Researcher: The target is a phage protein, and the site mixes aromatic and aliphatic side chains with charged ones and a stretch of strand. How should a nanobody cover such a surface, when burying a polar group without a partner costs energy?

The target sequence: MTDDICLHKSNLNSIFKVLSEIVTTGKRYRIKITEWRDLRTIPMNKTWRMWMETTGEWLRARGVVIDIKNGVGEIVLSKPITNEETHEYFVGHWLGRNENGEREETSKMDKARMLYMMEKHEQWCIEKGIPIIIPRNSEYMSLKRKQEE

The starting nanobody: QVQLVESGGGLVQTGGSLRLSCAASGRTFSRYAMGWFRQAPGKEREFVSSIERDGNIKFYANSVKGRFTISRDNAKNTVYLQMNSLKAEDTAVYYCAAAREGTPLASRPSDFDYWGQGTQVTVSS

Predicted complex (target, then binder):
């Protein structure tokens, strides 16, 4: 079984050769032609942010709140957790924080560390019943398949 | 190993308030998310509230939201449950619990490794 062929002016002769070989078999074939659309791979960071939206909504629905404190540590507001605060919490939770309490910057994070974080979060979501979606055309899905192979 | 001792339970009328305390000893208290559960006779242990290690993120059961407030003081190794506007259905034994390390936003009994002996709260009309 062959993958789709992207027909273009630059490969017309190559495709003609393939079709010429196929017709010598004496069998009849059906060809379906549709407009070619490139499959875009969704970067891991974009998939992670989609998960933070889903996770954040789930947390707000369950009544998760965050306290805002003033400069002397007194609580001045308790509010529903936001998607950005959810992101900050889970990055720090899965990957830890430095001596200053700062989480690792995602722009400097290598692929292996990000994959580890996303795998931990996926497993937790399964245990909690949080309906995150893993796009089939995502870098995350692609990298998981390679690790399994 | 963490040992947990609850206090502050008692008898109170409907609409009243109580403050439960849970003193922790043993391993470093600040490493654990803490929670409150309750159990009425003949019922399963029910989640009430939990608070993350740093005290900023809190989780409440729908039945207590807006009436109960969880807080912690890591310097005193203590977690608190302020219970306001108490109702008869709040009558139960209240348990303090410490979550297994590495469990975010713990809310199920299986998320918690260490438990106190409980303190009785009775709400009469």
């Amino acid at each position: 079984m062959t993958d789709d062929i992207c027909l273009h002016k630059s490969n017309l002769n190559s495709i003609f050769k393939v079709l010429s070989e196929i017709v010598t078999t004496g069998k009849r074939y059906r060809i379906k032609i549709t407009e070619w659309r490139d499959l875009r791979t969704i970067p891991m960071n974009k998939t992670w942010r989609m998960w933070m939206e889903t996770t954040g909504e789930w947390l707000r629905a369950r009544g998760v709140v965050i306290d805002i404190k003033n400069g002397v540590g007194e609580i001045v507001l308790s509010k529903p957790i936001t998607n950005e605060e959810t992101h900050e919490y889970f990055v720090g939770h899965w990957l830890g924080r430095n001596e200053n309490g700062e989480r690792e910057e995602t722009s400097k994070m290598d692929k292996a560390r990000m994959l580890y974080m996303m795998e931990k979060h996926e497993q937790w979501c399964i245990e909690k019943g949080i309906p995150i979606i893993i796009p089939r055309n995502s870098e995350y899905m692609s990298l998981k398949r390679k690790q399994e192979e | 190993q963490v040992q947990l001792v609850e206090s502050g339970g008692g008898l109170v009328q409907t609409g009243g308030s109580l403050r439960l305390s849970c003193a922790a000893s043993g391993r470093t208290f600040s490493r654990y998310a803490m929670g409150w559960f309750r159990q009425a006779p003949g019922k399963e242990r029910e989640f009430v509230s939990s608070i993350e290690r740093d005290g900023n993120i809190k989780f409440y059961a729908n039945s207590v939201k807006g009436r109960f407030t969880i807080s912690r003081d890591n310097a005193k190794n203590t977690v608190y449950l302020q219970m306001n506007s108490l109702k008869a259905e709040d009558t139960a034994v209240y348990y303090c619990a410490a979550a297994r390390e590495g469990t975010p936003l713990a809310s199920r009994p299986s998320d918690f490794d260490y438990w106190g002996q409980g303190t009785q709260v009775t709400v009469s009309s």

Modeller: Every structure and outcome here comes from prediction, so real binding may differ. Numbering runs sequentially along each chain, with no antibody scheme. At the start, the binder's CDR2 lies along the target's strand around V65 and touches its Y89. In CDR3, P104 and L105 sit among the target's Y89, F90 and W124, while D111 pairs with its K128.

Researcher: What does I57W+R108E do?

Modeller: This mutant is predicted to bind more tightly and becomes the current lead. In CDR2, I57 touched the target's I66 and Y89, whereas W57 lies against E88 and Y89. In CDR3, R108 only grazed the target, but E108 forms salt bridges with its R62 and K128. An acid plausibly suits those basic neighbours, though the edits come together and neither can take the credit. The pose also shifts, and the backbone hydrogen bond to the target's V65 passes from the binder's K58 to Y60.

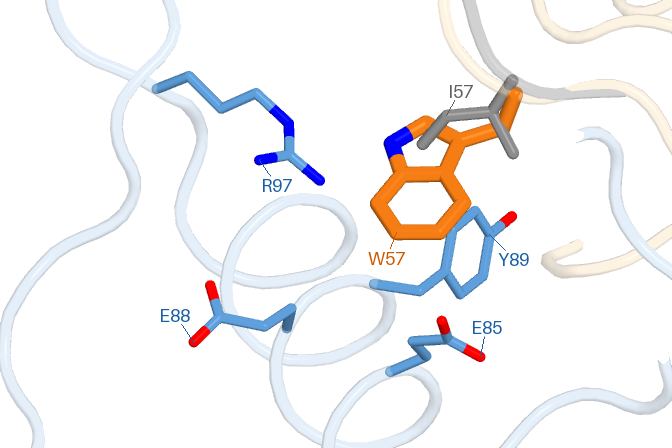
I57W near the target's E88 and Y89, with the old binder laid onto the new pose, the old side chain gray, the new one orange and target residues blue. The close-ups each come from a single predicted structure, whose polar contacts are dashed; the description keeps to bonds found in a majority of the models.

Researcher: And F59Y, in CDR2?

Modeller: Predicted binding is weaker. F59 touches the target's V64, I66 and Y89, but Y59 keeps only V64. The binder's Y60 and N62 also lose their backbone hydrogen bonds to the target's V65 and G63. The hydroxyl probably fits poorly in this nonpolar spot and disturbs the backbone pairing.

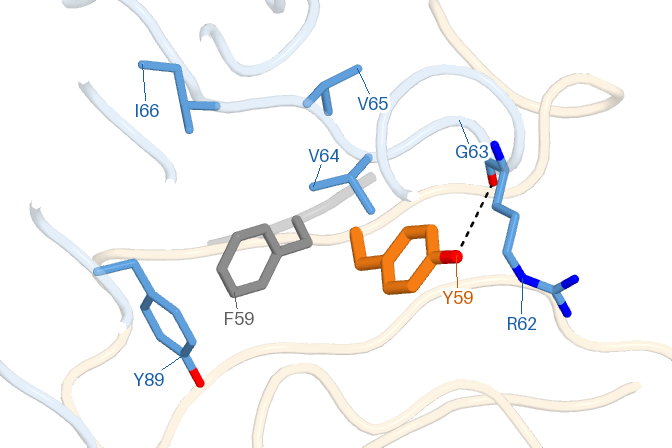
F59Y with the target's V64, V65, I66 and Y89.

Researcher: What about L105H, in CDR3?

Modeller: It is predicted to bind about as well, and leucine stays. L105 contacts the target's L59, Y89 and F90. Histidine trades F90 for V64 and keeps the backbone hydrogen bond to Y89, so a somewhat polar ring seems tolerated.

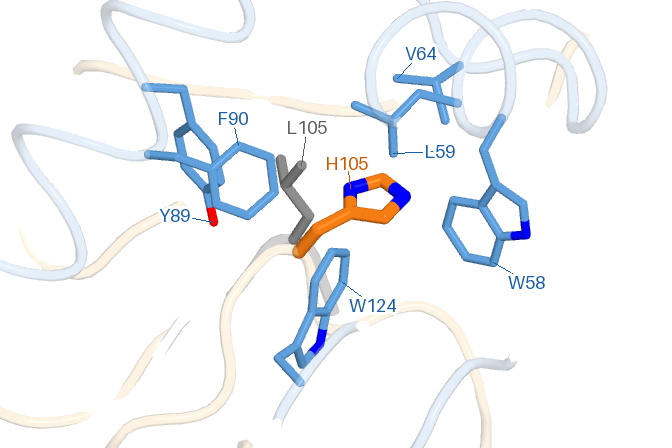
L105H among the target's L59, V64, Y89 and F90.

Researcher: How does E52K fare?

Modeller: The mutant is predicted to bind far worse. E52, in CDR2, rests against the target's Y89 and hydrogen bonds to it. Lysine stays against the ring but bonds to H93 instead, and nearby the binder's P104 loses its packing with Y89. I infer that the glutamate helps seat the binder around that tyrosine, although the charge reversal may also matter.

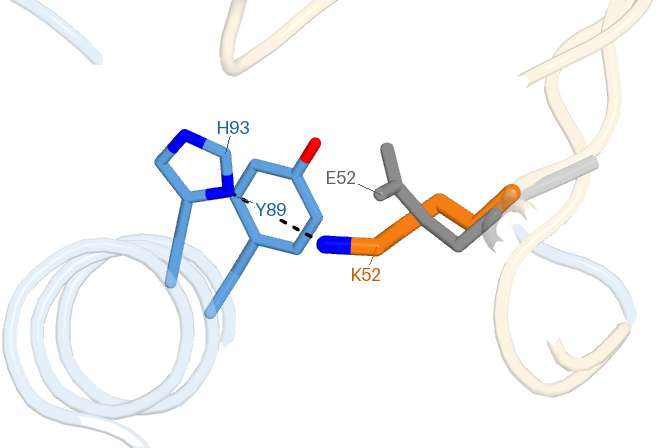
E52K beside the target's Y89 and H93.

Researcher: Take P104V+L105G.

Modeller: That pair is predicted to bind much more weakly. P104 nestles among the target's Y89, F90, H93, W94 and W124, with L105 alongside. The mutant has no reliable placement, so its contacts can't be read. Losing proline's rigidity or leucine's bulk could each be responsible.

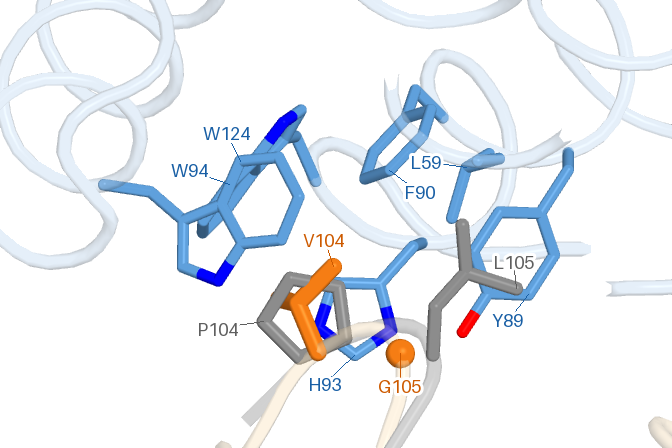
P104V+L105G with the target's L59, Y89, F90, H93, W94 and W124.

Researcher: What happens with P104T alone?

Modeller: Again the prediction is for far worse binding, with no trustworthy pose. Changing this position is therefore enough. Proline restrains the backbone and offers a nonpolar ring to the target's aromatic side chains, and threonine presumably replaces neither feature.

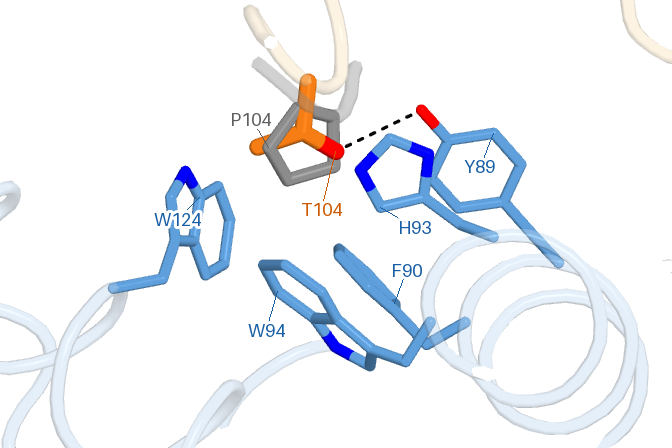
P104T amid the target's Y89, F90, H93, W94 and W124.

Researcher: And E52Y+L105I?

Modeller: Together they are predicted to bind worse. Y52 lies against the target's Y89 and H93, but its hydrogen bond goes to H93, where glutamate's went to Y89. I105 keeps leucine's nonpolar partners and adds W124, while losing the backbone bond to Y89. The binder's P104 takes over that bond but stops packing with Y89. Either edit could carry the cost.

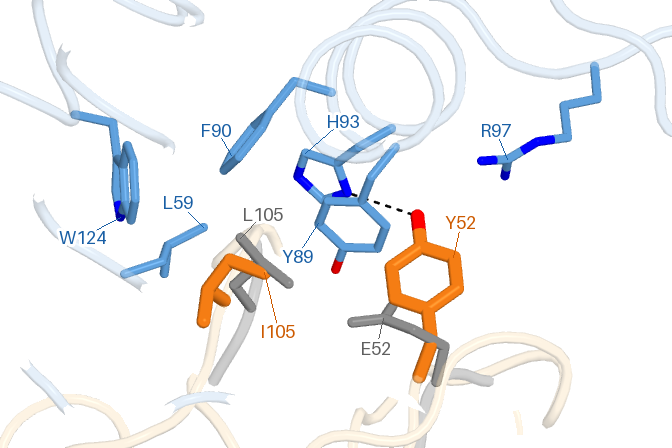
L105I and E52Y near the target's L59, Y89, F90, H93 and W124.

Researcher: What about E52Y+E108H?

Modeller: This combination is also predicted to bind more weakly. Y52 again bonds to the target's H93, and H108 finds no lasting partner, giving up the salt bridges to R62 and K128. The blame can't be divided, but every replacement of E52 so far loses the side-chain bond to Y89.

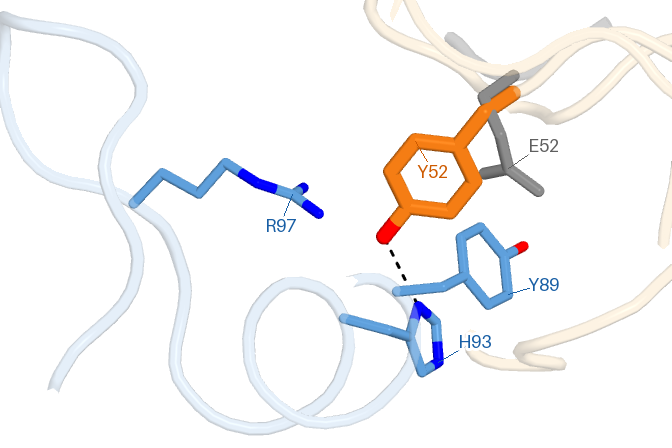
E52Y with the target's Y89, H93 and R97.

Researcher: How does L105R compare?

Modeller: It is predicted to bind worse than the current lead. Like histidine, arginine touches the target's L59, V64 and Y89, leaves F90 and keeps the backbone bond. The contacts don't explain why the two differ, but a full charge is probably costly in these nonpolar surroundings.

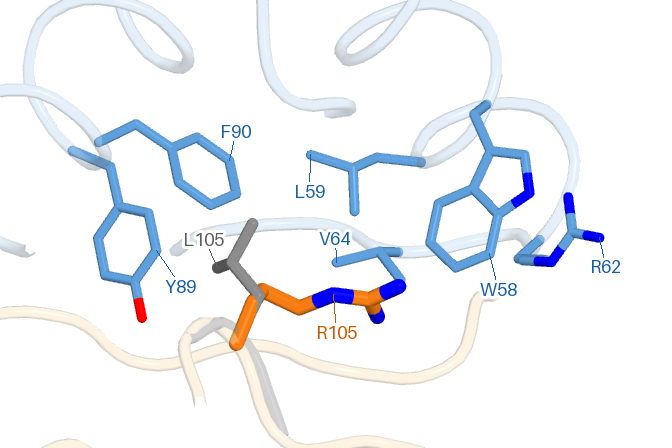
L105R near the target's L59, R62, V64, Y89 and F90.

Researcher: And P104D?

Modeller: Much weaker binding is predicted, and no dependable pose emerges. Aspartate would bring a strongly hydrated charge into the aromatic pocket that proline fills, which is likely unfavourable.

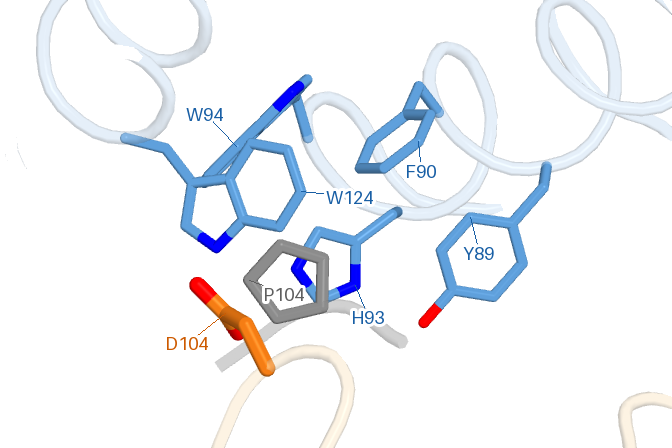
P104D with the target's Y89, F90, H93, W94 and W124.

Researcher: What does L105F give?

Modeller: It is predicted to bind better and becomes the current lead. F105 exchanges leucine's contact with the target's F90 for V64, retaining L59, Y89 and the backbone bond. The binder's framework F47 now reaches V64 too, while Y60 loses its packing with V65. Histidine and arginine had the same partners as F105, so the gain probably reflects how well a large nonpolar ring suits them.

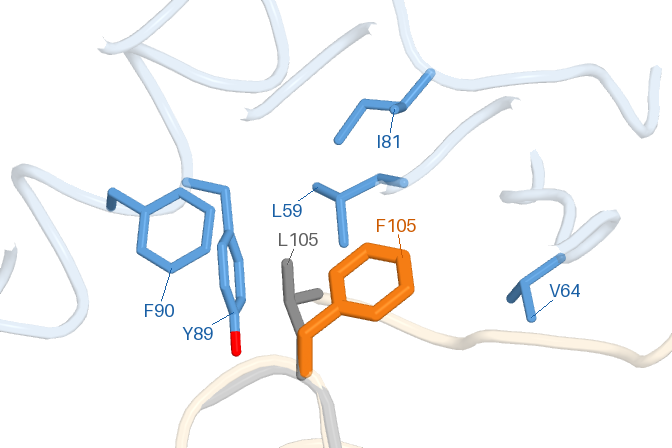
L105F among the target's L59, V64, I81, Y89 and F90.

Researcher: What about N56K+G102V?

Modeller: This mutant is predicted to bind far more weakly. Position 56 in CDR2 only brushes the target with either residue, and V102 in CDR3 keeps glycine's backbone bond to the target's H93. Elsewhere, the binder's F47 leaves V64, and S107 loses its hydrogen bond to R62. Valine might strain a loop that needs glycine, but the edits aren't separated and the local contacts explain little.

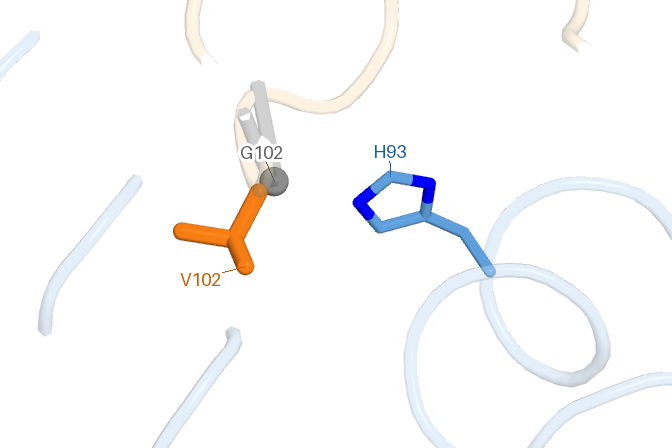
G102V beside the target's H93.

Researcher: And N56G+S107F?

Modeller: The pair is predicted to bind more tightly, making it the current lead. N56 hardly touched the target, and G56 makes no stable contact. In CDR3, F107 replaces serine's hydrogen bond to the target's R62 with packing against W58, R62 and V64. The binder's E108 loses its salt bridge to R62 but keeps K128. The new ring is a plausible cause, though this mutant alone can't establish that.

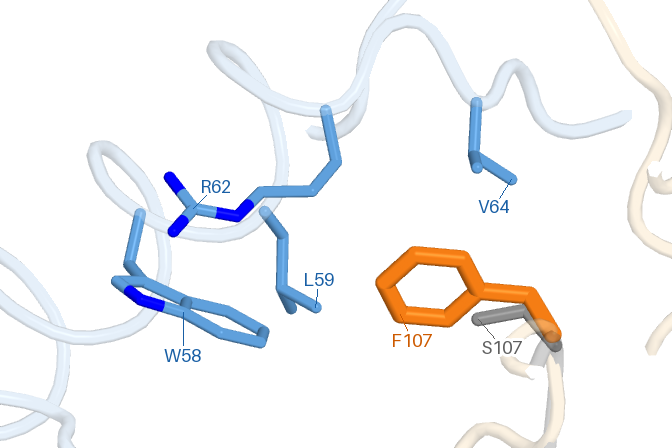
S107F with the target's W58, L59, R62 and V64.

Researcher: How does K58R+D111Y do?

Modeller: It is predicted to bind much worse. The binder's K58 only skimmed the target's strand, whereas R58 forms a salt bridge with D67 but also approaches the positive K69. Y111 touches the target's E127 and K128 and hydrogen bonds to E127, but sacrifices aspartate's salt bridge with K128. F47 also leaves the target's V64. Repulsion, the lost charge pair or both may outweigh the new contacts.

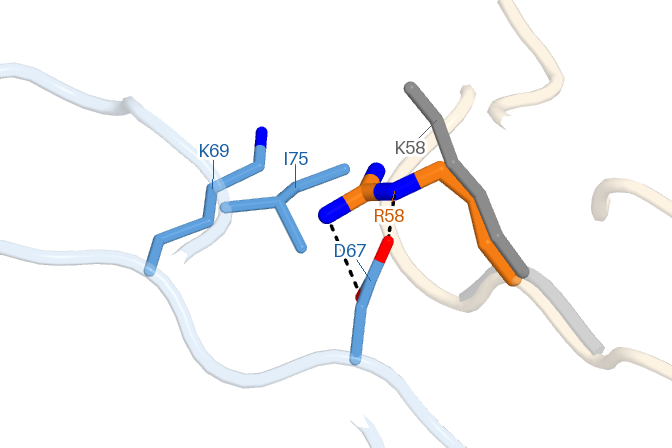
K58R near the target's D67, K69 and I75.

Researcher: What does F107S do?

Modeller: The reversion is predicted to bind worse, so F107 stays. Serine regains its hydrogen bond to the target's R62, and E108 regains its salt bridge there, but the ring's packing with W58, R62 and V64 is gone. Because G56 is unchanged, this isolates position 107, where covering the patch appears worth more than those polar bonds.

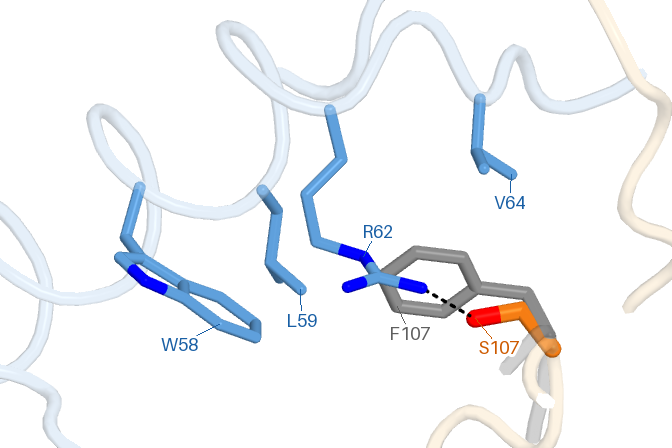
F107S with the target's W58, L59, R62 and V64.

Researcher: And P104S+E108D?

Modeller: Far weaker binding is predicted. Of proline's aromatic partners on the target, S104 keeps only H93, hydrogen bonding to it, while the binder's G102 loses its own bond there. D108 bridges to the target's R62 as well as K128. Given the other replacements of P104, the emptied pocket is the likelier cause, though D108 isn't tested alone.

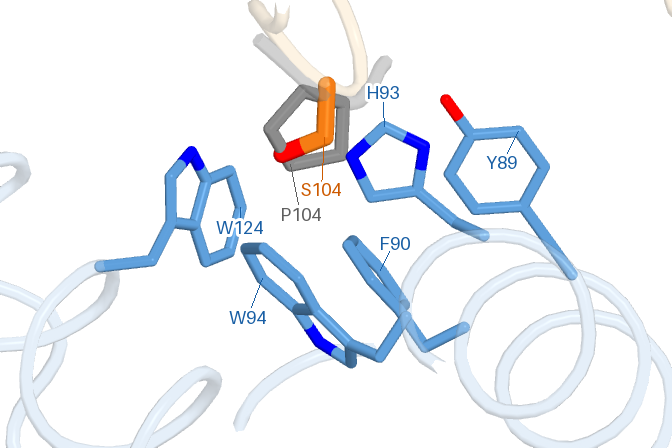
P104S among the target's Y89, F90, H93, W94 and W124.

Researcher: What about W57S?

Modeller: It is predicted to bind more weakly. In the current lead, W57 spans the target's E85 and Y89, and serine reaches only Y89. The broad ring probably helps by covering more of that helix.

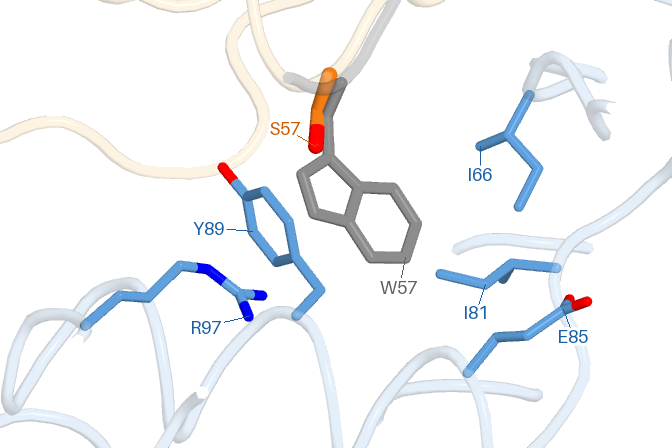
W57S near the target's I66, E85 and Y89.

Researcher: Which design is best overall?

Modeller: The one carrying N56G+I57W+L105F+S107F+R108E. It is predicted to bind far more tightly than the start, and its modelled interface is confident.

Its sequence: QVQLVESGGGLVQTGGSLRLSCAASGRTFSRYAMGWFRQAPGKEREFVSSIERDGGWKFYANSVKGRFTISRDNAKNTVYLQMNSLKAEDTAVYYCAAAREGTPFAFEPSDFDYWGQGTQVTVSS

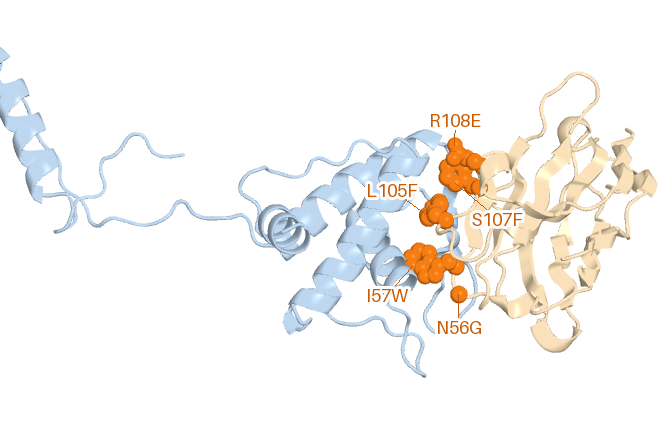
The whole final complex, with the target pale blue, the binder pale orange and the side chains that differ from the start as orange spheres.

Researcher: So what does this target want from a binder?

Modeller: The predictions favor proline at binder position 104, in the pocket formed by the target's Y89, F90, H93, W94 and W124. They favor phenylalanines at 59, 105 and 107, over the nonpolar surface around the target's V64. Beside its Y89, they favor a large ring at 57 and a hydrogen-bonding glutamate at 52. The best design also pairs the backbones of Y60 and N62 with the target's V65 and G63, and offers E108 and D111 to its K128, though neither acid is tested alone.

They disfavor replacing P104 or E52, adding a hydroxyl at 59, placing arginine at 105, and shrinking 57 or 107 to serine. G102V and K58R warrant caution, but appear only alongside other edits. At this site, a new hydrogen bond or salt bridge does not appear to repay the loss of well-fitted nonpolar packing.